Target: ArnR1-like winged helix-turn-helix domain-containing protein, from Archaea
Target sequence: MIFVRARGEDGNESGTSKDEPIRRRSSLEIAADMLEAARKGARKTSIMYRANLSHALLQSYLGVLVGEELLNRSGEPERFHLSEKGSKLLRHLQELKRLERAYNRKLELINELLPPNR
Starting binder sequence: PPPPPEASIFFVLFLRFLIAQADDPEMAEYYYREFMSYVESTPFDDDDEEERRDVRRYLRLFRLLQ

Structure prediction before any mutation:
């Protein structure tokens, strides 16, 4: 198995914490950005631009999303569309993002309540 | 179909878990167990920091979903 990495690709609209040394998206964030870009149907290059991906990362993630039937390809020139499964996954990923933010917000509040000097 | 050669197994297994979770709890459990088996059997070297970070995020998400 070969590891695919999210190298230098930033959709940095989350914008508050700097707990990461580089604002790199996780693989789940990249997948969500690609599914969102394909919501109304999109050519490969439109997905690459809108999800801010290198060509190599685009090919790797498209391979997974098509192979798992989350995106369907059709037409000439080729376009990618969300499958029903892809639409469900996008909703799950959006909800997970909201849950993760809420959890991180609670941790920040707890840390503020634990003063370093009382 | 098999995942592309460049895909992280952790990413694919987590996606499959999410897809199965609502409609097929037995398959969701299977993908979770496969994920954990790979976590326990896979040493990460120093060049795999991004994958380790992703795996830690998936583990947190599993806890949030349970």
């Amino acid at each position: 198995m070969i590891f695919v990495r999210a190298r230098g690709e930033d959709g940095n609209e989350s914008g508050t914490s700097k707990d990461e040394p580089i604002r790199r998206r996780s693989s789940l964030e990249i997948a969500a950005d690609m599914l969102e870009a394909a919501r109304k149907g999109a050519r490969k290059t439109s997905i690459m631009y809108r999800a801010n991906l290198s060509h190599a990362l685009l090919q790797s993630y498209l391979g997974v999303l098509v192979g798992e039937e989350l995106l369907n390809r059709s037409g000439e020139p080729e376009r990618f569309h969300l499958s029903e499964k892809g639409s469900k996954l996008l909703r799950h990923l959006q909800e997970l993002k909201r849950l993760e933010r809420a959890y991180n917000r609670k941790l920040e509040l707890i840390n503020e309540l634990l003063p370093p000097n009382r | 179909p098999p995942p592309p050669p460049e895909a992280s197994i952790f990413f694919v297994l987590f996606l499959r878990f999410l897809i199965a979770q609502a409609d097929d709890p037995e398959m969701a459990e299977y993908y979770y167990r496969e994920f954990m088996s790979y976590v326990e059997s896979t040493p990460f070297d120093d060049d795999d920091e991004e994958e380790r970070r992703d795996v830690r995020r998936y583990l947190r998400l599993f806890r949030l979903l349970q």

The structures here are predicted, and every effect on binding is a computed judgement of how well the modelled interface holds up, not a laboratory measurement.

## Mutant 1: positions 9, 15, 18 and 65

The starting design is the first baseline. This mutant carries p.Ile9Thr, p.Leu15Val and p.Leu18Lys on the binder's helix 1, and p.Leu65Val on helix 3. In the baseline, Leu15 touches target Leu89, Leu18 sits against target Leu89 and Leu96, and Leu65 meets target Leu96. Ile9 has no lasting contact with the target.

Together, the mutations are predicted to weaken binding, so the baseline stays. Val15 keeps Leu89, but Lys18 now lies against target His92 and Leu96, and Val65 only grazes Leu96. The binder shifts, and Ile19 loses target Leu70. A likely factor is the charge that Lys18 brings to a greasy surface, though four mutations share the result.

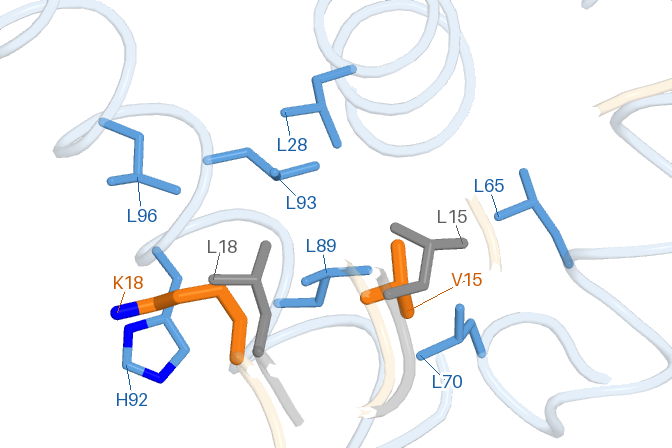
Close-up of p.Leu18Lys and p.Leu15Val, with the old side chains in gray, the new ones in orange and target residues Leu28, Leu65, Leu70, Leu89, His92, Leu93 and Leu96 in blue. Each close-up shows one of several predicted models, with close polar atoms joined by dashes; the text counts only contacts that most of the models share.

## Mutant 2: positions 9, 16, 54 and 57

Here p.Ile9Leu and p.Arg16Phe change helix 1, while p.Asp54Glu and p.Arg57Thr change helix 3. Arg16 forms a salt bridge with target Glu68. Asp54 hydrogen-bonds to target Ser27, and Arg57 touches target Ser26 and pairs with target Glu100. Ile9 again has no steady partner.

Binding is predicted to weaken greatly, and the baseline is unchanged. The model cannot place this binder reliably, so no new contacts can be read. Phe16 and Thr57 carry no charge to pair with Glu68 and Glu100, which probably contributes.

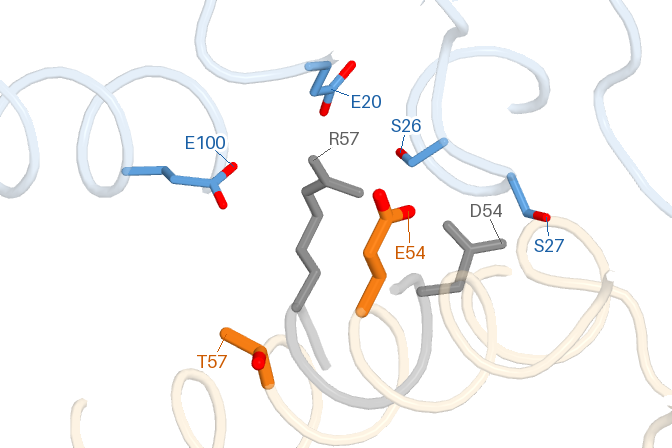
Close-up of p.Asp54Glu and p.Arg57Thr, with the mutant laid onto the earlier design's pose, beside target residues Glu20, Ser26, Ser27 and Glu100.

## Mutant 3: positions 1 and 50

The mutations are p.Pro1Val, in the loop at the binder's start, and p.Glu50Leu, on helix 3. Pro1 does not touch the target, whereas Glu50 makes a salt bridge with target Arg24.

The pair is predicted to leave binding about where it was, and the baseline is kept. Val1 is still idle, and Leu50 scarcely reaches Arg24. Nearby, the side chain of the binder's Arg53 now hydrogen-bonds to the backbone of target Arg24 and Arg25. Those new bonds may offset the lost salt bridge.

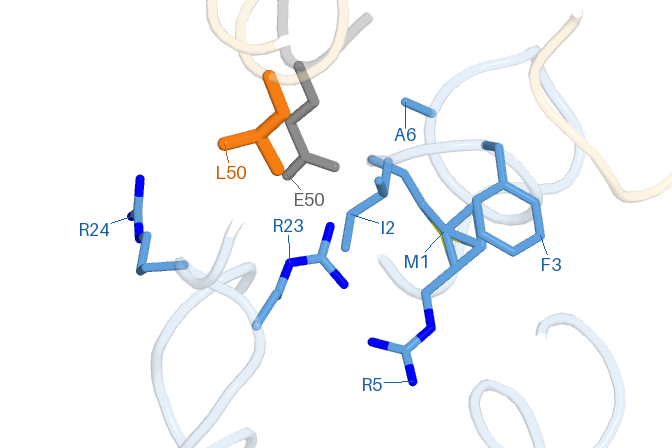
Close-up of p.Glu50Leu with target residues Met1, Ile2, Phe3, Arg5, Ala6, Arg23 and Arg24.

## Mutant 4: positions 7 and 54

This mutant combines p.Ala7Lys, near the start of helix 1, with p.Asp54Glu on helix 3. Ala7 makes only slight contact with target Val64, and Asp54 hydrogen-bonds to target Ser27.

The combination is predicted to strengthen binding, and both mutations pass into the new baseline. Lys7 makes no more than marginal contact with target Ser60. Glu54 lies against target Ser26 and hydrogen-bonds to both the side chain and the backbone of Ser27. Glutamate keeps aspartate's charge on a longer side chain, which may explain the extra reach, but the gain belongs to the pair.

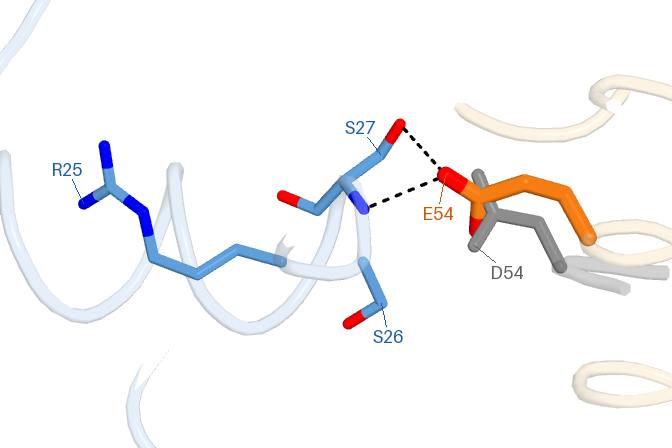
Close-up of p.Asp54Glu with target residues Arg25, Ser26 and Ser27.

## Mutant 5: positions 15 and 54

Now p.Leu15Lys on helix 1 joins p.Glu54Arg on helix 3. Leu15 rests on target Leu89; Glu54 has the Ser26 and Ser27 contacts just described.

A large loss of binding is predicted, and neither mutation is kept. The binder has no dependable placement, leaving the new side chains' contacts unknown. Lys15 would set a charge against Leu89, and Arg54 reverses the charge beside Ser27. Either could plausibly do harm, and this mutant cannot separate them.

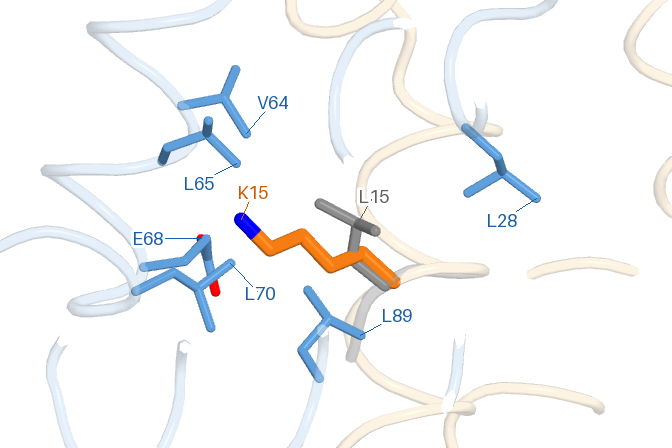
Close-up of p.Leu15Lys, with the mutant laid onto the earlier design's pose, beside target residues Leu28, Val64, Leu65, Glu68, Leu70 and Leu89.

## Mutant 6: positions 14 and 65

The mutations are p.Phe14Trp on helix 1 and p.Leu65Thr on helix 3. Phe14 sits against target Leu28 and Leu96, and Leu65 also contacts Leu96, so both changes bear on the same greasy patch.

The mutant is predicted to bind far more weakly, and the baseline holds. Again the modelled position is too uncertain to yield contacts. Tryptophan is bulkier than phenylalanine, while threonine is smaller and more polar than leucine; a poorer fit around Leu96 is the likely trouble.

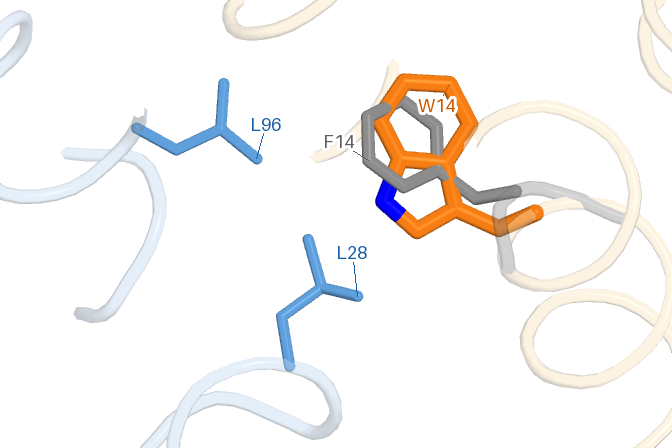
Close-up of p.Phe14Trp with target residues Leu28 and Leu96.

## Mutant 7: positions 11 and 14

Two helix 1 aromatics change: p.Phe11His and p.Phe14Tyr. Phe11 has the widest set of contacts in the interface, touching target Ser27, Leu28, Ala31, Tyr61 and Val64. Phe14 lies against target Leu28 and Leu96.

Predicted binding drops sharply, so both phenylalanines remain in the baseline. No trustworthy arrangement emerges for the mutant. Both replacements are aromatic but more polar, which probably suits these mostly greasy surroundings poorly.

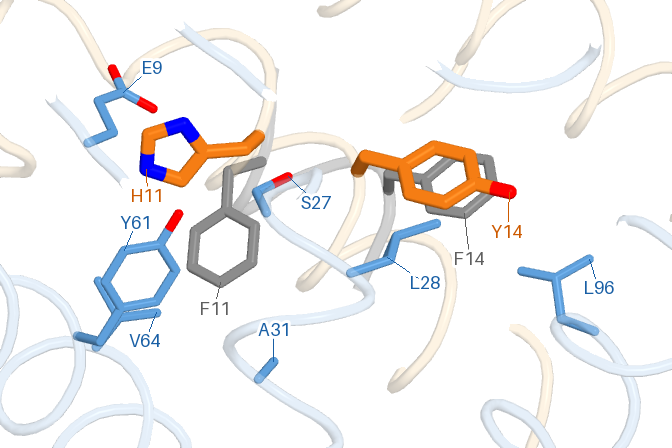
Close-up of p.Phe11His and p.Phe14Tyr with target residues Glu9, Ser27, Leu28, Ala31, Tyr61, Val64 and Leu96.

## Mutant 8: positions 18, 50, 61 and 64

This mutant has p.Leu18Phe on helix 1 and p.Glu50Asp, p.Leu61Arg and p.Leu64Lys on helix 3. In the baseline, Leu18 touches target Leu89, and Glu50 holds target Arg24 through packing and a salt bridge. Leu61 meets target Leu96 and Glu100, and Leu64 meets Glu100 and Tyr103.

The set is predicted to weaken binding severely and is dropped. Its placement is unreliable, so the new contacts stay unknown. Two leucines becoming positively charged is a likely cost, especially beside Leu96, but the share of each mutation is unresolved.

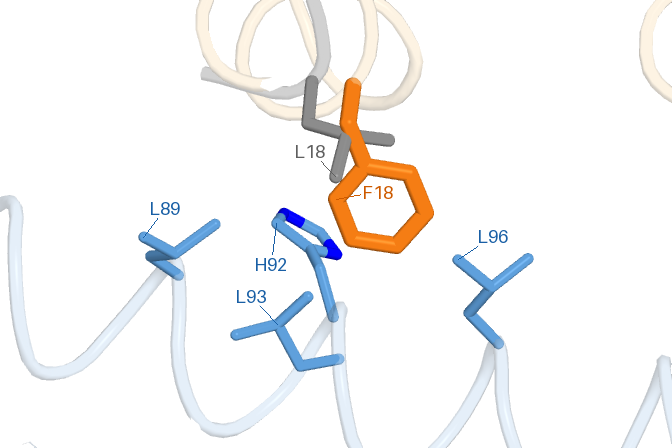
Close-up of p.Leu18Phe with target residues Leu89, His92, Leu93 and Leu96.

## Mutant 9: positions 22, 52, 54 and 57

The changes are p.Ala22Asp on helix 1, and p.Arg52Gln, p.Glu54Asp and p.Arg57His on helix 3. Ala22 and Arg52 have no lasting target contact. Glu54 engages Ser26 and Ser27, and Arg57 touches Ser26.

Together they are predicted to improve binding, and all four enter the baseline, returning position 54 to aspartate. Asp22 hydrogen-bonds to target His92, His57 to target Glu100, and Asp54 to Ser27; Gln52 stays clear of the target. As the binder shifts, Val12 reaches target Glu68, while Leu18 touches His92 and hydrogen-bonds to it through its own backbone. Ile19 loses Leu70, and Glu50 loses its packing on Arg24. The new polar partners probably help, though no single mutation can claim the gain.

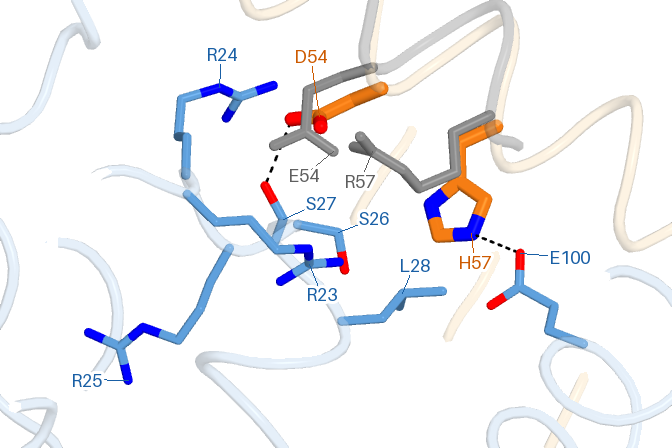
Close-up of p.Arg57His and p.Glu54Asp with target residues Arg23, Arg24, Arg25, Ser26, Ser27, Leu28 and Glu100.

## Mutant 10: positions 18 and 64

Here p.Leu18Tyr on helix 1 is paired with p.Leu64Ile on helix 3. Leu18 touches target Leu89, His92 and Leu96 and has its backbone bond to His92. Leu64 contacts target Tyr103.

The forecast is a steep loss of binding, and the baseline keeps both leucines. Yet Tyr18 still meets His92 and Leu96, adds Leu93, and hydrogen-bonds through its side chain to the backbone of His92. It loses Leu89 and the old backbone bond. Ile64 keeps Tyr103, and Val12 gains target Val64. These contacts do not explain so large a drop.

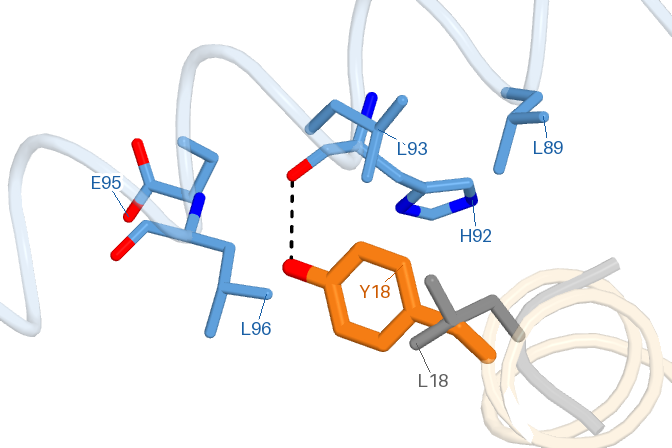
Close-up of p.Leu18Tyr with target residues Leu89, His92, Leu93, Glu95 and Leu96.

## Mutant 11: positions 18 and 61

This time p.Leu18Tyr comes with p.Leu61Ala on helix 3. Leu18 has the contacts given above, and Leu61 touches target Leu96 and Glu100.

Binding is again predicted to be much weaker, and nothing is carried forward. Tyr18 keeps Leu89 and His92 but loses Leu96; Ala61 keeps Leu96 but not Glu100. The binder moves, costing Val12 its Glu68 contact, Phe14 its Leu96 contact and Leu64 its Tyr103 contact. Ile19 regains Leu70, and His57 touches Leu28 and hydrogen-bonds to Ser26. Alanine's small size may leave the Leu96 region underfilled.

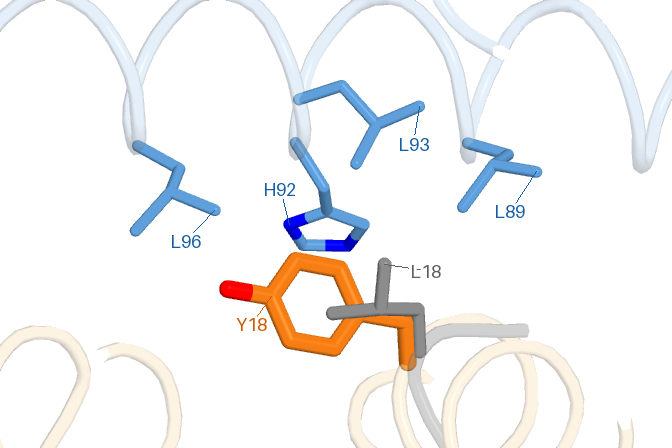
Close-up of p.Leu18Tyr, with the old binder laid onto the new pose, beside target residues Leu89, His92, Leu93 and Leu96.

## Mutant 12: positions 7, 14, 16 and 18

All four mutations lie on helix 1: p.Lys7His, p.Phe14Leu, p.Arg16Val and p.Leu18Gln. Lys7 has no steady contact. Phe14 covers target Leu28 and Leu96, Arg16 pairs with Glu68, and Leu18 spans Leu89, His92 and Leu96.

A severe weakening is predicted, and the baseline stands. With no reliable position for the binder, its contacts cannot be described. Val16 cannot form a salt bridge with Glu68, and Gln18 is polar where the target offers leucines; both are plausible contributors.

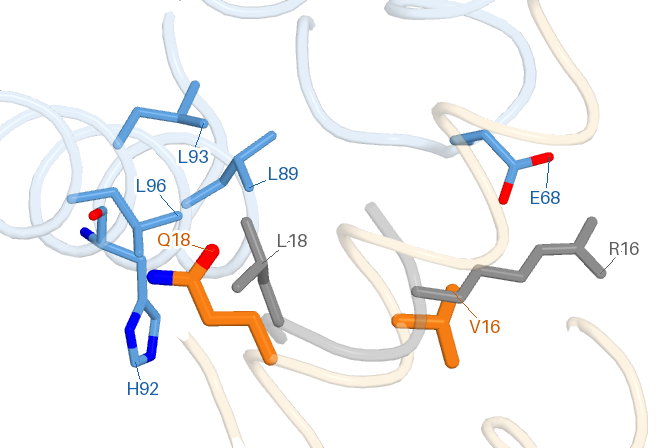
Close-up of p.Leu18Gln and p.Arg16Val, with the mutant laid onto the earlier design's pose, beside target residues Glu68, Leu89, His92, Leu93 and Leu96.

## Mutant 13: positions 7, 22, 53 and 65

The mutations are p.Lys7Leu and p.Asp22Glu on helix 1, and p.Arg53Lys and p.Leu65Val on helix 3. Lys7 is free of the target, and Asp22 hydrogen-bonds to His92. Arg53 lies against target Arg24 despite their like charges, and Leu65 touches Leu96.

The group is predicted to weaken binding, and the baseline does not change. Leu7 gains target Ser60, Tyr61 and Val64, Glu22 forms a salt bridge with target Arg91, and Val65 retains Leu96. Lys53 makes no lasting contact. With a shift in pose, Ile19 gains Leu70, but Phe11 loses Val64, Val12 loses Glu68 and Leu18 loses Leu96. The new contacts probably do not repay those losses.

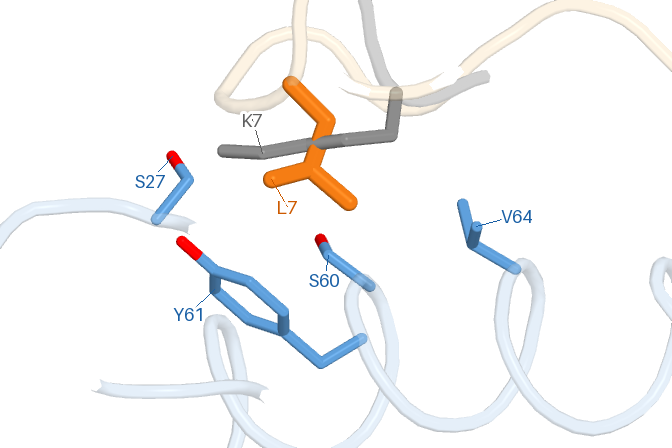
Close-up of p.Lys7Leu with target residues Ser27, Ser60, Tyr61 and Val64.

## Mutant 14: positions 7 and 12

Helix 1 takes p.Lys7Arg and p.Val12Thr. Lys7 has no steady partner, while Val12 touches target Glu68.

Predicted binding is essentially unchanged, and the baseline is retained. Arg7 hydrogen-bonds to target Ser60 and Tyr61 and also lies against Val64. Thr12 still touches Glu68. The contacts alone do not show why Arg7's additions bring no gain.

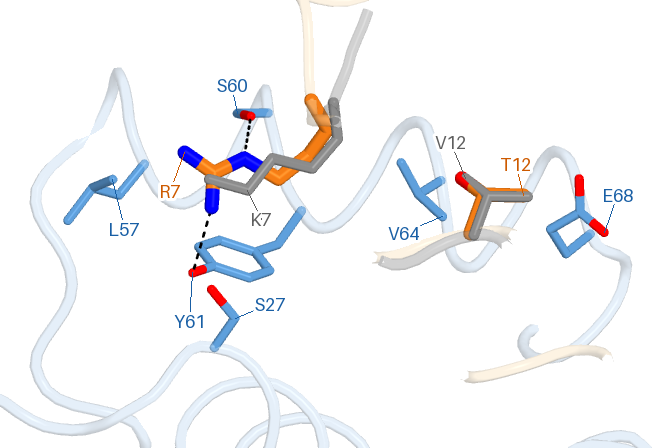
Close-up of p.Lys7Arg and p.Val12Thr with target residues Ser27, Leu57, Ser60, Tyr61, Val64 and Glu68.

## Mutant 15: positions 22 and 53

The pair is p.Asp22Thr on helix 1 and p.Arg53Asp on helix 3. Asp22 hydrogen-bonds to target His92, and Arg53 sits by the like-charged Arg24.

No real change in binding is predicted, so neither mutation is adopted. Thr22 hydrogen-bonds to target Lys88 instead, Asp53 has no lasting contact, and Leu18 loses His92. One polar partner replacing another at position 22 may help keep the balance.

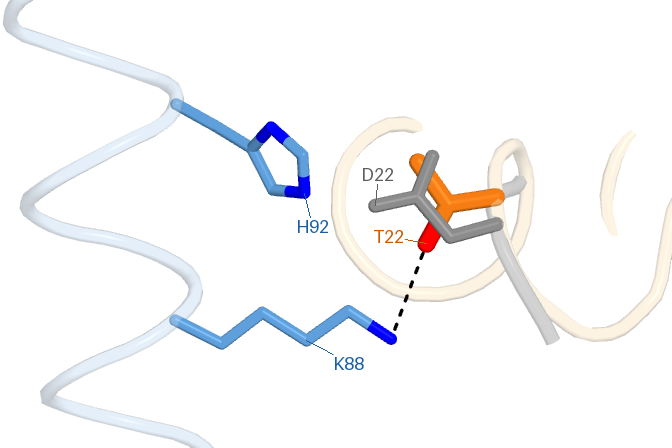
Close-up of p.Asp22Thr with target residues Lys88 and His92.

## Mutant 16: positions 51 and 58

On helix 3, p.Glu51Leu accompanies p.Tyr58Met. Glu51 does not touch the target, and Tyr58 rests on target Leu28.

The two are predicted to strengthen binding, and both join the baseline. Leu51 remains without a target contact, and Met58 keeps Leu28. The binder shifts, and Asp54 now packs against Ser27 and hydrogen-bonds to its backbone as well. Methionine is a greasy match for Leu28, which may help, but the contribution of Leu51 cannot be separated.

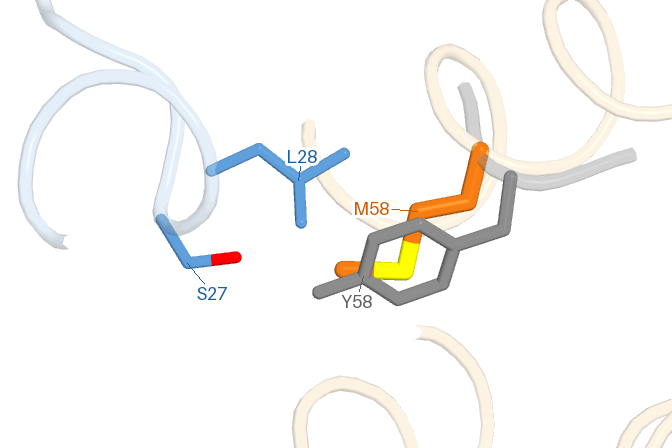
Close-up of p.Tyr58Met with target residues Ser27 and Leu28.

## The best design

The last baseline is the best design overall, with predicted binding far stronger than the start's. It differs by Lys7, Asp22, Leu51, Gln52, His57 and Met58.

Final binder sequence: PPPPPEKSIFFVLFLRFLIAQDDDPEMAEYYYREFMSYVESTPFDDDDEELQRDVRHMLRLFRLLQ

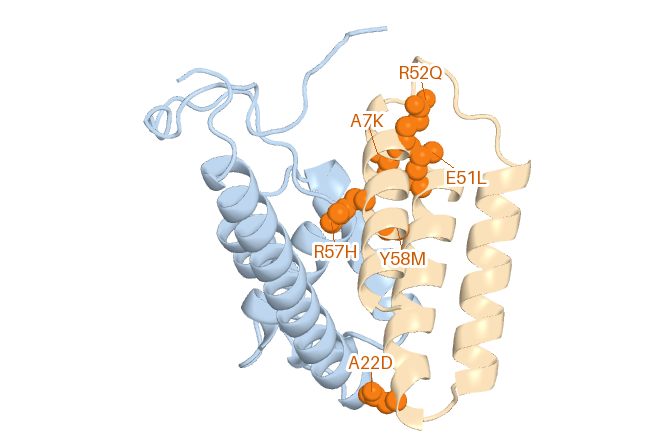
The whole final complex, with the target in pale blue, the binder in pale orange and the side chains that differ from the start as orange spheres.

## What this target wants from a binder

The predictions favor a greasy core on helix 1: phenylalanine at 11 and 14, and leucine at 15 and 18, facing target Leu28, Tyr61, Val64, Leu89 and Leu96. Every replacement tried at these positions sits in a mutant predicted to be weaker, although always alongside other mutations. Leucines at 61, 64 and 65 on helix 3 extend this surface, with the same caution.

Around the core, charge and polarity matter. Arg16 suits target Glu68, and both mutants lacking it fare far worse. An acid at 54 suits Ser27: aspartate and glutamate each appear in improved designs. Histidine at 57 can bond to Glu100, and aspartate at 22 to His92, though threonine at 22 appears in a mutant that does about as well. Position 50 is less clear, since losing its salt bridge to Arg24 costs little in one pair. Methionine at 58 is favored next to Leu28, but only as tested with Leu51.

The main things to avoid are charged or polar side chains against the target's leucines, and swaps that disturb the helix 1 core. Extra contacts at the edge, as at position 7, do not reliably bring stronger predicted binding.